# Antibody variants against a bacterial thioesterase domain-containing protein

Target, a thioesterase domain-containing protein from bacteria: MLTDKEKLKLLETHKPPCLDTLKGRATQLNSEKQTVIMEFDAVPEFCHSEAQIVQGGFITGMMDTCMAHLLIALLDFKFNPMSLDINVSFLAPAHPGILVAEAKILRIGKSIAFLSSTLSQGEKLVATSTSTIKLIPRL

Starting antibody Fv, with each chain numbered sequentially: VH: QVQLVQSGAEVKKPGASVKVSCKASGYNITYFYLHWVRQAPGQGLEWMGRIDPRKGDTKYAPRLQDRVTMTRDTSTSTVYMELSSLRSEDTAVYYCARLHYLYKNYWGQGTTVTVSS VL: DVVMTQSPLSLPVTLGQPASISCKSSQSVLLIVGFTRLNWFQQRPGQSPRRLIYEVSDRDSGVPDRFSGSGSGTDFTLKISRVEAEDVGVYYCMQSFEEPRTFGQGTRLEIK

The two are predicted to dock like this:
């Protein structure tokens, strides 16, 4: 039985290539609360203009990745999550620097899971999201 | 290690102003808000406001917004709270704090401000 | 502003016995996507406050597991399963759902 610390290490060791592009990492996992926290180091290359505002597609990718990481860890690395939808509300601009994502389980069934997440910078809520995710068993 | 170190105690007369400093170390202050919270003798905690050190954006408690100003100097990793038109009821301990809703919180040691004639 | 109301304001407890502190908010502190921005702080005599609990029930690192938080909607509870001498102090709930941030009035826990 893997501990939360061991699961965090596995997430870091076996992270998908897109996480490197997003400059993200999982920093906290709480299996009892079914939550994960991830950090993303947004660089100027994520911005869409001279105003240094992080593009919404990157914001969406960060939150999607956070929800997927939670499921991978909670299901003991036995399932591939496949997003069926993601609904994002953009509430405030984000800038280069550290962004913090938080995800939780809303409902988890045998083949479908429902999750939510937030993304913040400092203490400003940048975005919220929900997602429906299909659970694809690994071998 | 994260530390918040505040300036020393102050004694002021009614009508004066006070400026308290809070020097942060052990992290990049532009990544987190810094909050100011005060506590009158024998009383509870009162949130005064916060500053985003990255751009200097502030939000103040409505009761204090006409008298409080928060500023920062990112080159010295220091934030400041200035309260003007002091009254005896402003006698309190003033704390700076990193009060992130997910990440670990840190509090300064507090600065006693005494307002007496 | 969200008003946070604590009860009791004074709580004498025998060492080793449980303690329970209530906090009620004047409106929901739940984000639409299911996160609840409710915190608990402890202030020991002569010290700065420290956070014990965030998100209703999540303990900060280094907080003993005898502290637990619960609640939903507008009603929240901090429990101490077995009070120790070091638990003497004042306990505050606080909402971080909106600005201004607001604290409860505080509950003074004392050993009788």
């Amino acid at each position: 039985m893997l501990t939360d610390k061991e699961k965090l290490k596995l997430l870091e060791t076996h992270k998908p290539p897109c996480l490197d592009t997003l400059k993200g990492r999982a920093t906290q996992l709480n299996s009892e609360k079914q939550t994960v926290i991830m950090e993303f180091d947004a660089v100027p290359e994520f911005c869409h203009s001279e105003a240094q505002i992080v593009q919404g597609g990157f914001i969406t990718g960060m939150m999607d990745t956070c929800m997927a990481h939670l499921l991978i860890a909670l299901l003991d690395f036995k399932f591939n999550p496949m997003s069926l939808d993601i609904n994002v509300s953009f509430l405030a601009p984000a800038h280069p620097g550290i962004l913090v994502a938080e995800a939780k389980i809303l409902r988890i069934g045998k083949s479908i899971a429902f999750l939510s997440s937030t993304l913040s910078q400092g203490e400003k809520l940048v975005a919220t999201s929900t997602s429906t995710i299909k659970l694809i068993p690994r071998l | 290690q994260v530390q918040l170190v505040q300036s020393g105690a102050e004694v002021k007369k009614p009508g004066a102003s006070v400026k308290v400093s809070c020097k942060a170390s052990g992290y990049n202050i532009t990544y987190f808000y810094l909050h100011w919270v005060r506590q009158a003798p024998g009383q509870g905690l009162e949130w005064m406001g916060r500053i985003d050190p990255r751009k200097g954006d502030t939000k103040y408690a409505p009761r204090l917004q006409d008298r409080v100003t928060m500023t920062r100097d990112t080159s010295t990793s220091t934030v400041y709270m200035e309260l003007s038109s002091l009254r005896s009821e402003d006698t309190a301990v003033y704390y700076c704090a990193r009060l992130h809703y997910l990440y670990k919180n840190y509090w300064g040691q507090g600065t006693t401000v005494t307002v007496s004639s | 502003d969200v008003v946070m109301t604590q009860s009791p304001l004074s709580l004498p407890v025998t060492l080793g016995q449980p303690a329970s502190i209530s906090c009620k908010s004047s409106q929901s502190v739940l984000l639409i996507v299911g996160f609840t921005r409710l915190n608990w702080f402890q202030q020991r005599p002569g010290q700065s406050p420290r956070r014990l609990i965030y998100e209703v029930s999540d303990r900060d690192s280094g907080v003993p597991d005898r502290f637990s938080g619960s609640g939903s909607g507008t009603d929240f509870t901090l429990k101490i399963s077995r009070v120790e001498a070091e638990d003497v102090g004042v306990y505050y709930c606080m909402q971080s759902f909106e600005e201004p941030r607001t604290f409860g009035q505080g509950t003074r826990l004392e050993i009788k």

All structures and outcomes described here were computed, and none has been tested in the laboratory.

Variant 1. Light-chain Gly34Asp, in CDR-L1, was predicted to bind far worse than the starting design. The glycine backbone had formed a hydrogen bond with target Lys104, and with aspartate there the antibody could not be placed reliably on the target. Although an acid near a lysine can look attractive, this close backbone approach probably depended on glycine's small size or conformational freedom. The starting design remained the incumbent, the best design so far.

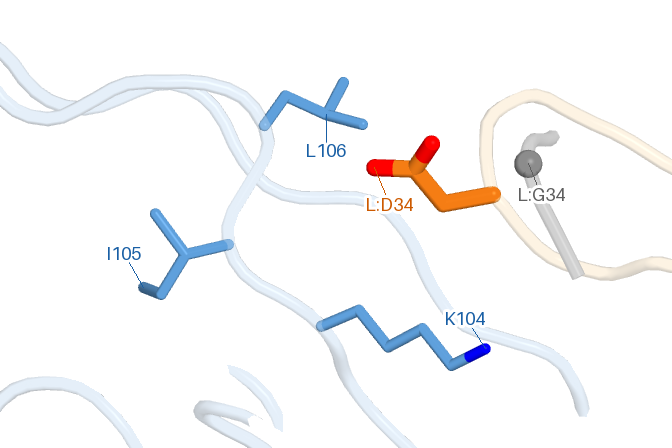
Light-chain Gly34Asp beside target Lys104, Ile105 and Leu106, with the old side chain in gray, the new one in orange and target residues in blue. Each close-up shows one of several predicted models, with close polar atoms joined by dashes; some don't hold up in repeat predictions, and the text doesn't count them.

Variant 2. Light-chain Leu31Asp, also in CDR-L1, was expected to give a much weaker binder and was discarded. Leucine had rested against target Leu125, whereas the aspartate variant had no dependable binding arrangement. A likely reason is that a carboxylate is costly to strip of water, and a hydrophobic neighbor offers nothing in return.

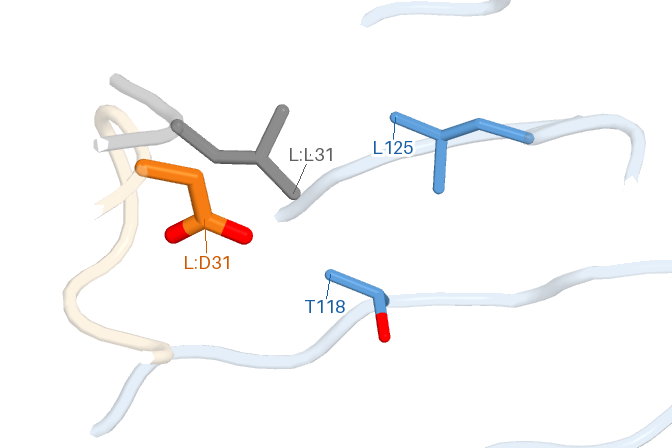
Light-chain Leu31Asp with target Thr118 and Leu125.

Variant 3. Heavy-chain Lys55Asp, in CDR-H2, was predicted to be harmless but brought no gain, so the incumbent stood. Lysine had lain against target His95, while aspartate made no consistent contact. Tolerance of both the lost contact and the reversed charge suggested that this side chain contributed little.

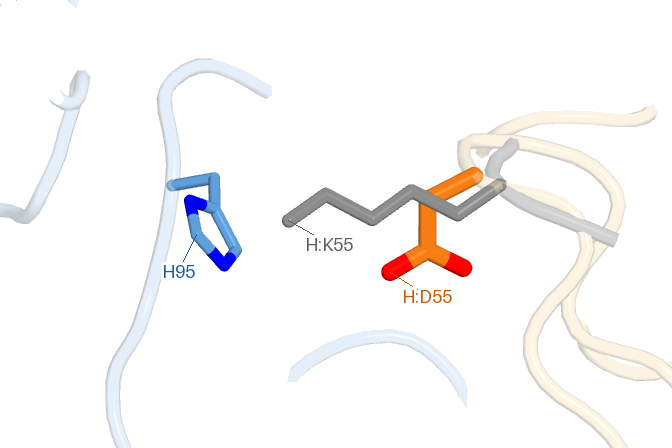
Heavy-chain Lys55Asp near target His95.

Variant 4. Heavy-chain Leu99Lys, in CDR-H3, was predicted to be very harmful and was not kept. Leucine had only grazed target Glu123, and the lysine variant yielded no trustworthy complex. So slight a contact did not explain the loss. Leucine may instead have supported the loop from within, where a charge would be hard to accommodate.

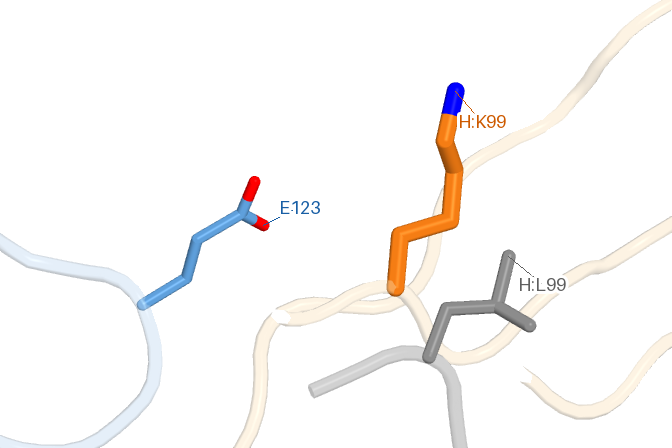
Heavy-chain Leu99Lys near target Glu123.

Variant 5. With heavy-chain Tyr103Leu, in CDR-H3, the antibody was predicted to bind better. Tyrosine had contacted target Ile37, Glu39 and Val100 and hydrogen-bonded to Glu39. Leucine kept only the packing against Glu39 and Val100. Packing was also lost between heavy-chain Tyr101 and target Ser120, and between light-chain Leu31 and target Leu125. The contacts therefore did not account for the gain, although a smaller aliphatic side chain may have fitted this surface more easily. This variant became the incumbent.

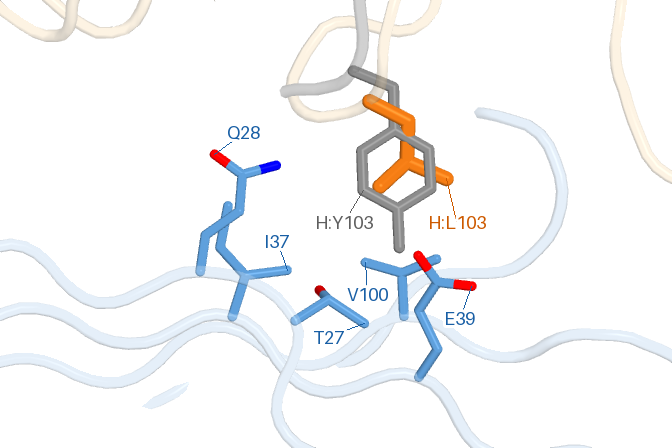
Heavy-chain Tyr103Leu with target Ile37, Glu39 and Val100.

Variant 6. Adding heavy-chain Tyr101His, in CDR-H3, was predicted to be helpful. Histidine preserved the hydrogen bond to target Ser120 but gave up tyrosine's contact with target Glu123, while light-chain Phe35 gained contact with target Ser116. The smaller ring plausibly supplied the same polar interaction with less crowding. The new incumbent carried both heavy-chain His101 and Leu103.

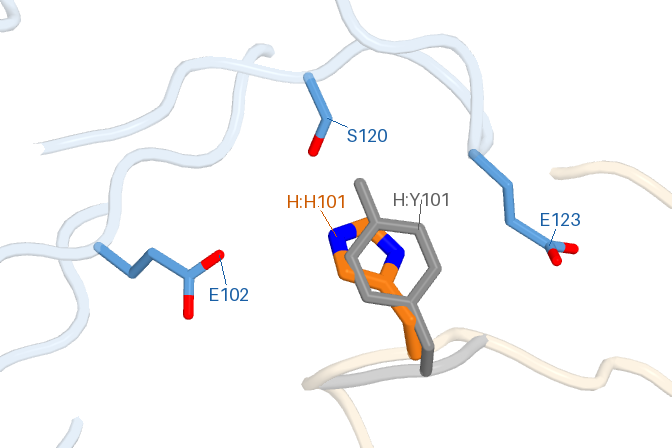
Heavy-chain Tyr101His with target Glu102, Ser120 and Glu123.

Variant 7. Heavy-chain Leu103Tyr, which restored the starting residue, was predicted to bind worse than the incumbent. Tyrosine recovered its contact with target Ile37 and its hydrogen bond to Glu39. Elsewhere, heavy-chain Tyr31 parted from target Gly97, heavy-chain His100 parted from target Val100, and light-chain Tyr54 lost its hydrogen bond to target Gln28. The larger ring may have won local contacts at the expense of the overall fit. Leucine, favored with either residue at heavy-chain position 101, stayed.

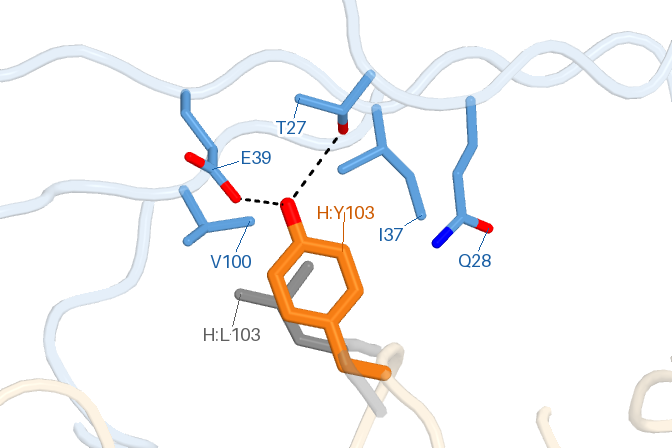
Heavy-chain Leu103Tyr with target Gln28, Ile37, Glu39 and Val100.

Variant 8. A far weaker binder was expected from light-chain Glu55Tyr, in CDR-L2. Glutamate had made a backbone hydrogen bond to target Lys33 while sitting near the like charge of target Glu102. Tyrosine instead lay against Glu102 and hydrogen-bonded to it. Some contacts appeared elsewhere, but the Lys33 bond vanished, as did those packing interactions that joined heavy-chain Tyr31, His100 and Leu103 to target Gly97, Val100 and Glu39, respectively. Accommodating the ring apparently disturbed the wider interface, and the incumbent was retained.

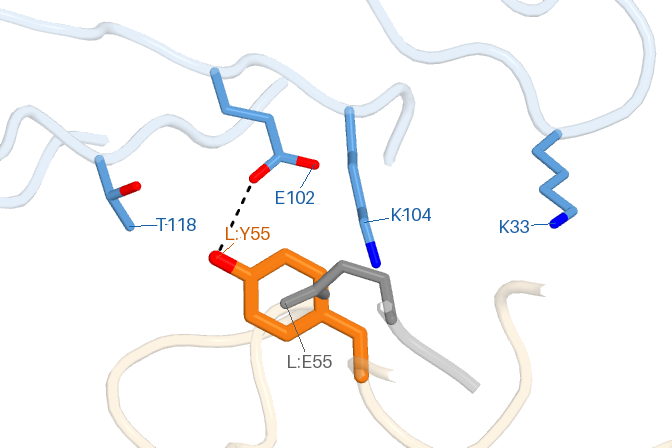
Light-chain Glu55Tyr with target Lys33, Glu102, Lys104 and Thr118.

Variant 9. Heavy-chain Arg54Asp, in CDR-H2, was predicted to be harmful and was dropped. Arginine had lain against target His95 and hydrogen-bonded to it, whereas aspartate, probably too short, made no lasting contact. Heavy-chain Lys55 took over the bond to His95 but came near the like charge of target Lys124. Heavy-chain His100 also lost its hydrogen bond to the backbone of target Gly122.

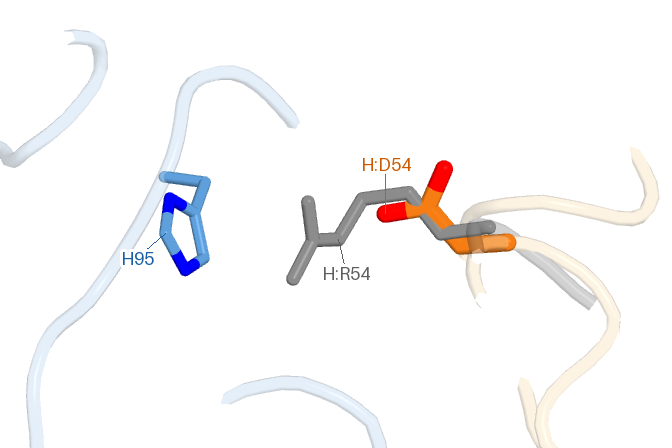
Heavy-chain Arg54Asp near target His95.

Variant 10. The variant carrying heavy-chain Phe32Leu, in CDR-H1, was predicted to bind worse, so phenylalanine stayed. Its ring had pressed against target Ile98, while leucine merely brushed target Gly122. The light-chain contacts rearranged too, with the loss of the salt bridge from light-chain Arg37 to target Glu102. Hydrophobicity alone seemed insufficient here without the reach and shape of the ring.

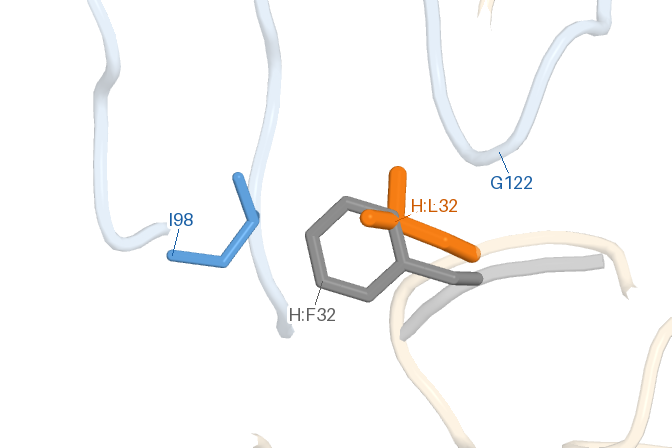
Heavy-chain Phe32Leu with target Ile98 and Gly122.

Variant 11. Heavy-chain His100Tyr, in CDR-H3, was expected to make a much weaker binder. Histidine had touched target Val100 and hydrogen-bonded to the Gly122 backbone. Tyrosine spread across target Val100, Ser120, Gly122 and Glu123, bonding to the backbone of Ser120 and, through its own backbone, to Glu123. However, the Gly122 bond disappeared, as did the bond from heavy-chain His101 to target Ser120. The broader contact probably could not make up for the original polar arrangement, and the substitution was rejected.

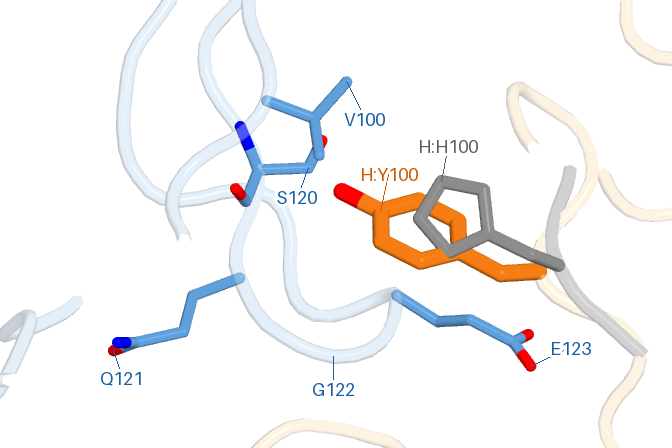
Heavy-chain His100Tyr with target Val100, Ser120, Gly122 and Glu123.

Variant 12. Light-chain Glu55Gln was predicted to bind worse, leaving the incumbent in place. Glutamine replaced the like-charge pairing with a hydrogen bond to target Glu102, but lost the backbone bond to target Lys33. Heavy-chain Leu102 and Leu103 also lost contact with target Ile37 and Glu39, respectively. Because glutamine is about the size of glutamate, bulk alone could not explain both results at this position. Each replacement engaged Glu102 and released Lys33, an exchange that may have shifted the antibody unfavorably.

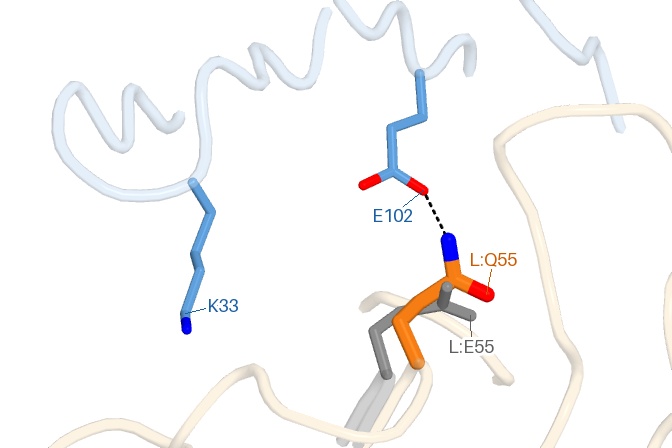
Light-chain Glu55Gln with target Lys33 and Glu102.

Variant 13. Light-chain Val33Tyr, in CDR-L1, was predicted to be harmful and was set aside. Valine had sat against target Thr128 with its backbone hydrogen-bonded to target Ser116. Tyrosine touched Ser116 and Thr130 but lost that bond, and light-chain Ile32 took up the Thr128 contact. The large ring probably displaced the loop along the target's strands.

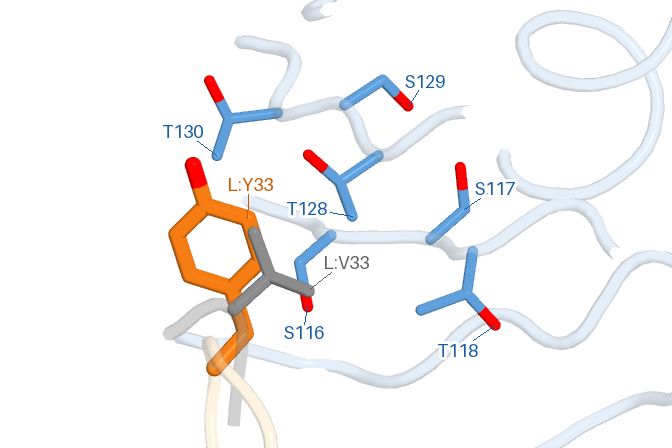
Light-chain Val33Tyr with target Ser116, Thr128 and Thr130.

Variant 14. With heavy-chain Leu102Tyr, in CDR-H3, the antibody was predicted to bind far worse, and the incumbent held. Leucine had nestled against target Ile37 and Glu102, but no convincing bound structure emerged with tyrosine. The site may have lacked room for a longer, rigid side chain.

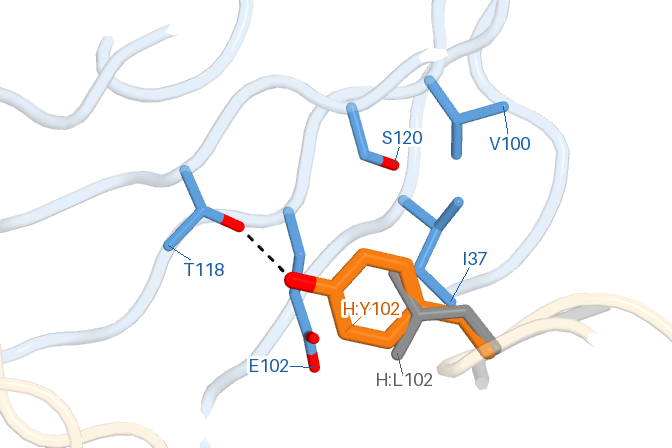
Heavy-chain Leu102Tyr with target Ile37, Val100 and Glu102.

Variant 15. A weaker binder was expected from light-chain Ser57Gln, in CDR-L2, and it was not carried forward. Serine had scarcely reached target Lys33, whereas glutamine lay against it. This added contact left the decline unexplained, although restraining a longer, flexible side chain can cost more than the contact returns.

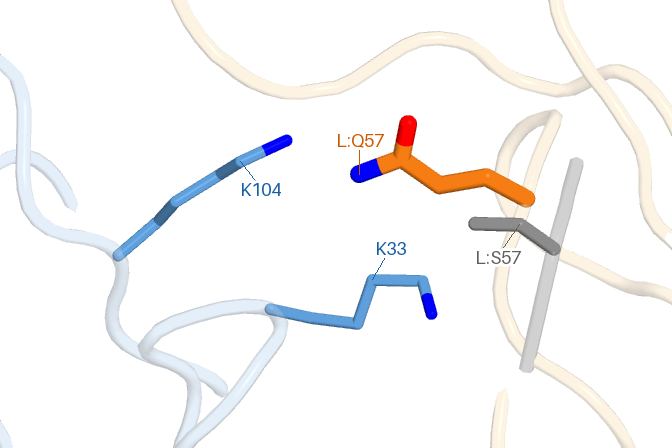
Light-chain Ser57Gln with target Lys33 and Lys104.

Variant 16. Light-chain Val33Leu was predicted to bind worse, so valine was retained. Leucine kept the backbone hydrogen bond to target Ser116 but contacted target Leu106 instead of Thr128. Light-chain Arg37 lost its salt bridge to target Glu102, and light-chain Glu55 and Asp58 lost their hydrogen bonds to target Lys33 and Asn30, respectively. Both larger residues tried here ceded Thr128 to light-chain Ile32, suggesting that compact valine kept the loop better seated.

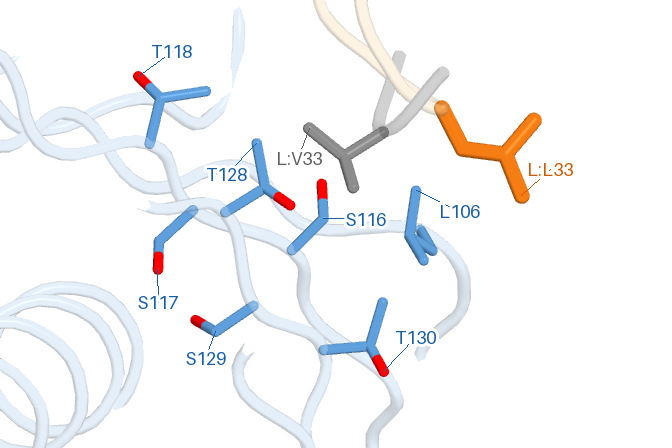
Light-chain Val33Leu with target Leu106, Ser116 and Thr128.

The best design overall was variant 6, which combined heavy-chain Tyr101His and Tyr103Leu and was predicted to bind far better than the starting design.

Its sequence: VH: QVQLVQSGAEVKKPGASVKVSCKASGYNITYFYLHWVRQAPGQGLEWMGRIDPRKGDTKYAPRLQDRVTMTRDTSTSTVYMELSSLRSEDTAVYYCARLHHLLKNYWGQGTTVTVSS VL: DVVMTQSPLSLPVTLGQPASISCKSSQSVLLIVGFTRLNWFQQRPGQSPRRLIYEVSDRDSGVPDRFSGSGSGTDFTLKISRVEAEDVGVYYCMQSFEEPRTFGQGTRLEIK

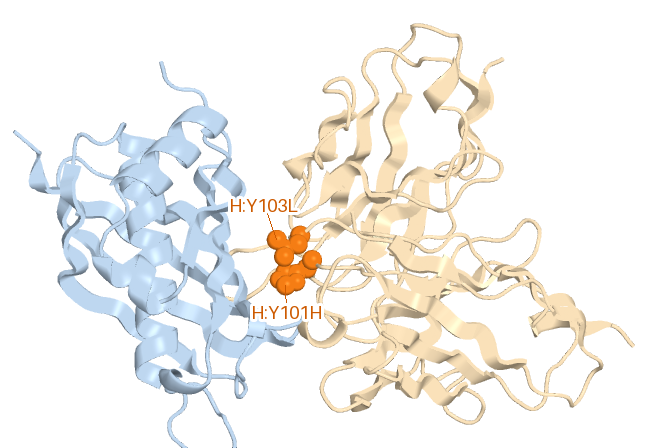
The whole final complex, with the target in pale blue, the antibody in pale orange and the side chains of heavy-chain His101 and Leu103 as orange spheres.

For this target, the predictions favored a CDR-H3 built from moderately sized side chains. Heavy-chain His100 and His101 supplied hydrogen bonds to target Gly122 and Ser120, while heavy-chain Leu102 and Leu103 covered the strand surface formed by target Ile37, Glu39, Val100 and Glu102. Tyrosine was less favorable at each of these positions. Nearby, the preference was for an aromatic ring at heavy-chain position 32 against target Ile98, a long hydrogen-bond donor at heavy-chain 54 against target His95, and a hydrophobic residue at heavy-chain 99.

On the light-chain side, the predictions favored leucine at 31, compact valine at 33, glycine at 34, glutamate at 55 and small serine at 57. The modelled interface also included light-chain Phe35 lying across the target's strands, salt bridges from light-chain Arg37 and Arg101 to target Glu102 and Glu123, and a hydrogen bond from heavy-chain His35 to target Glu123, although no variant tested these residues. The predictions argued against putting charges in place of hydrophobic residues or the close-fitting glycine, enlarging side chains that already fitted, and gaining a local contact at the expense of the surrounding interface.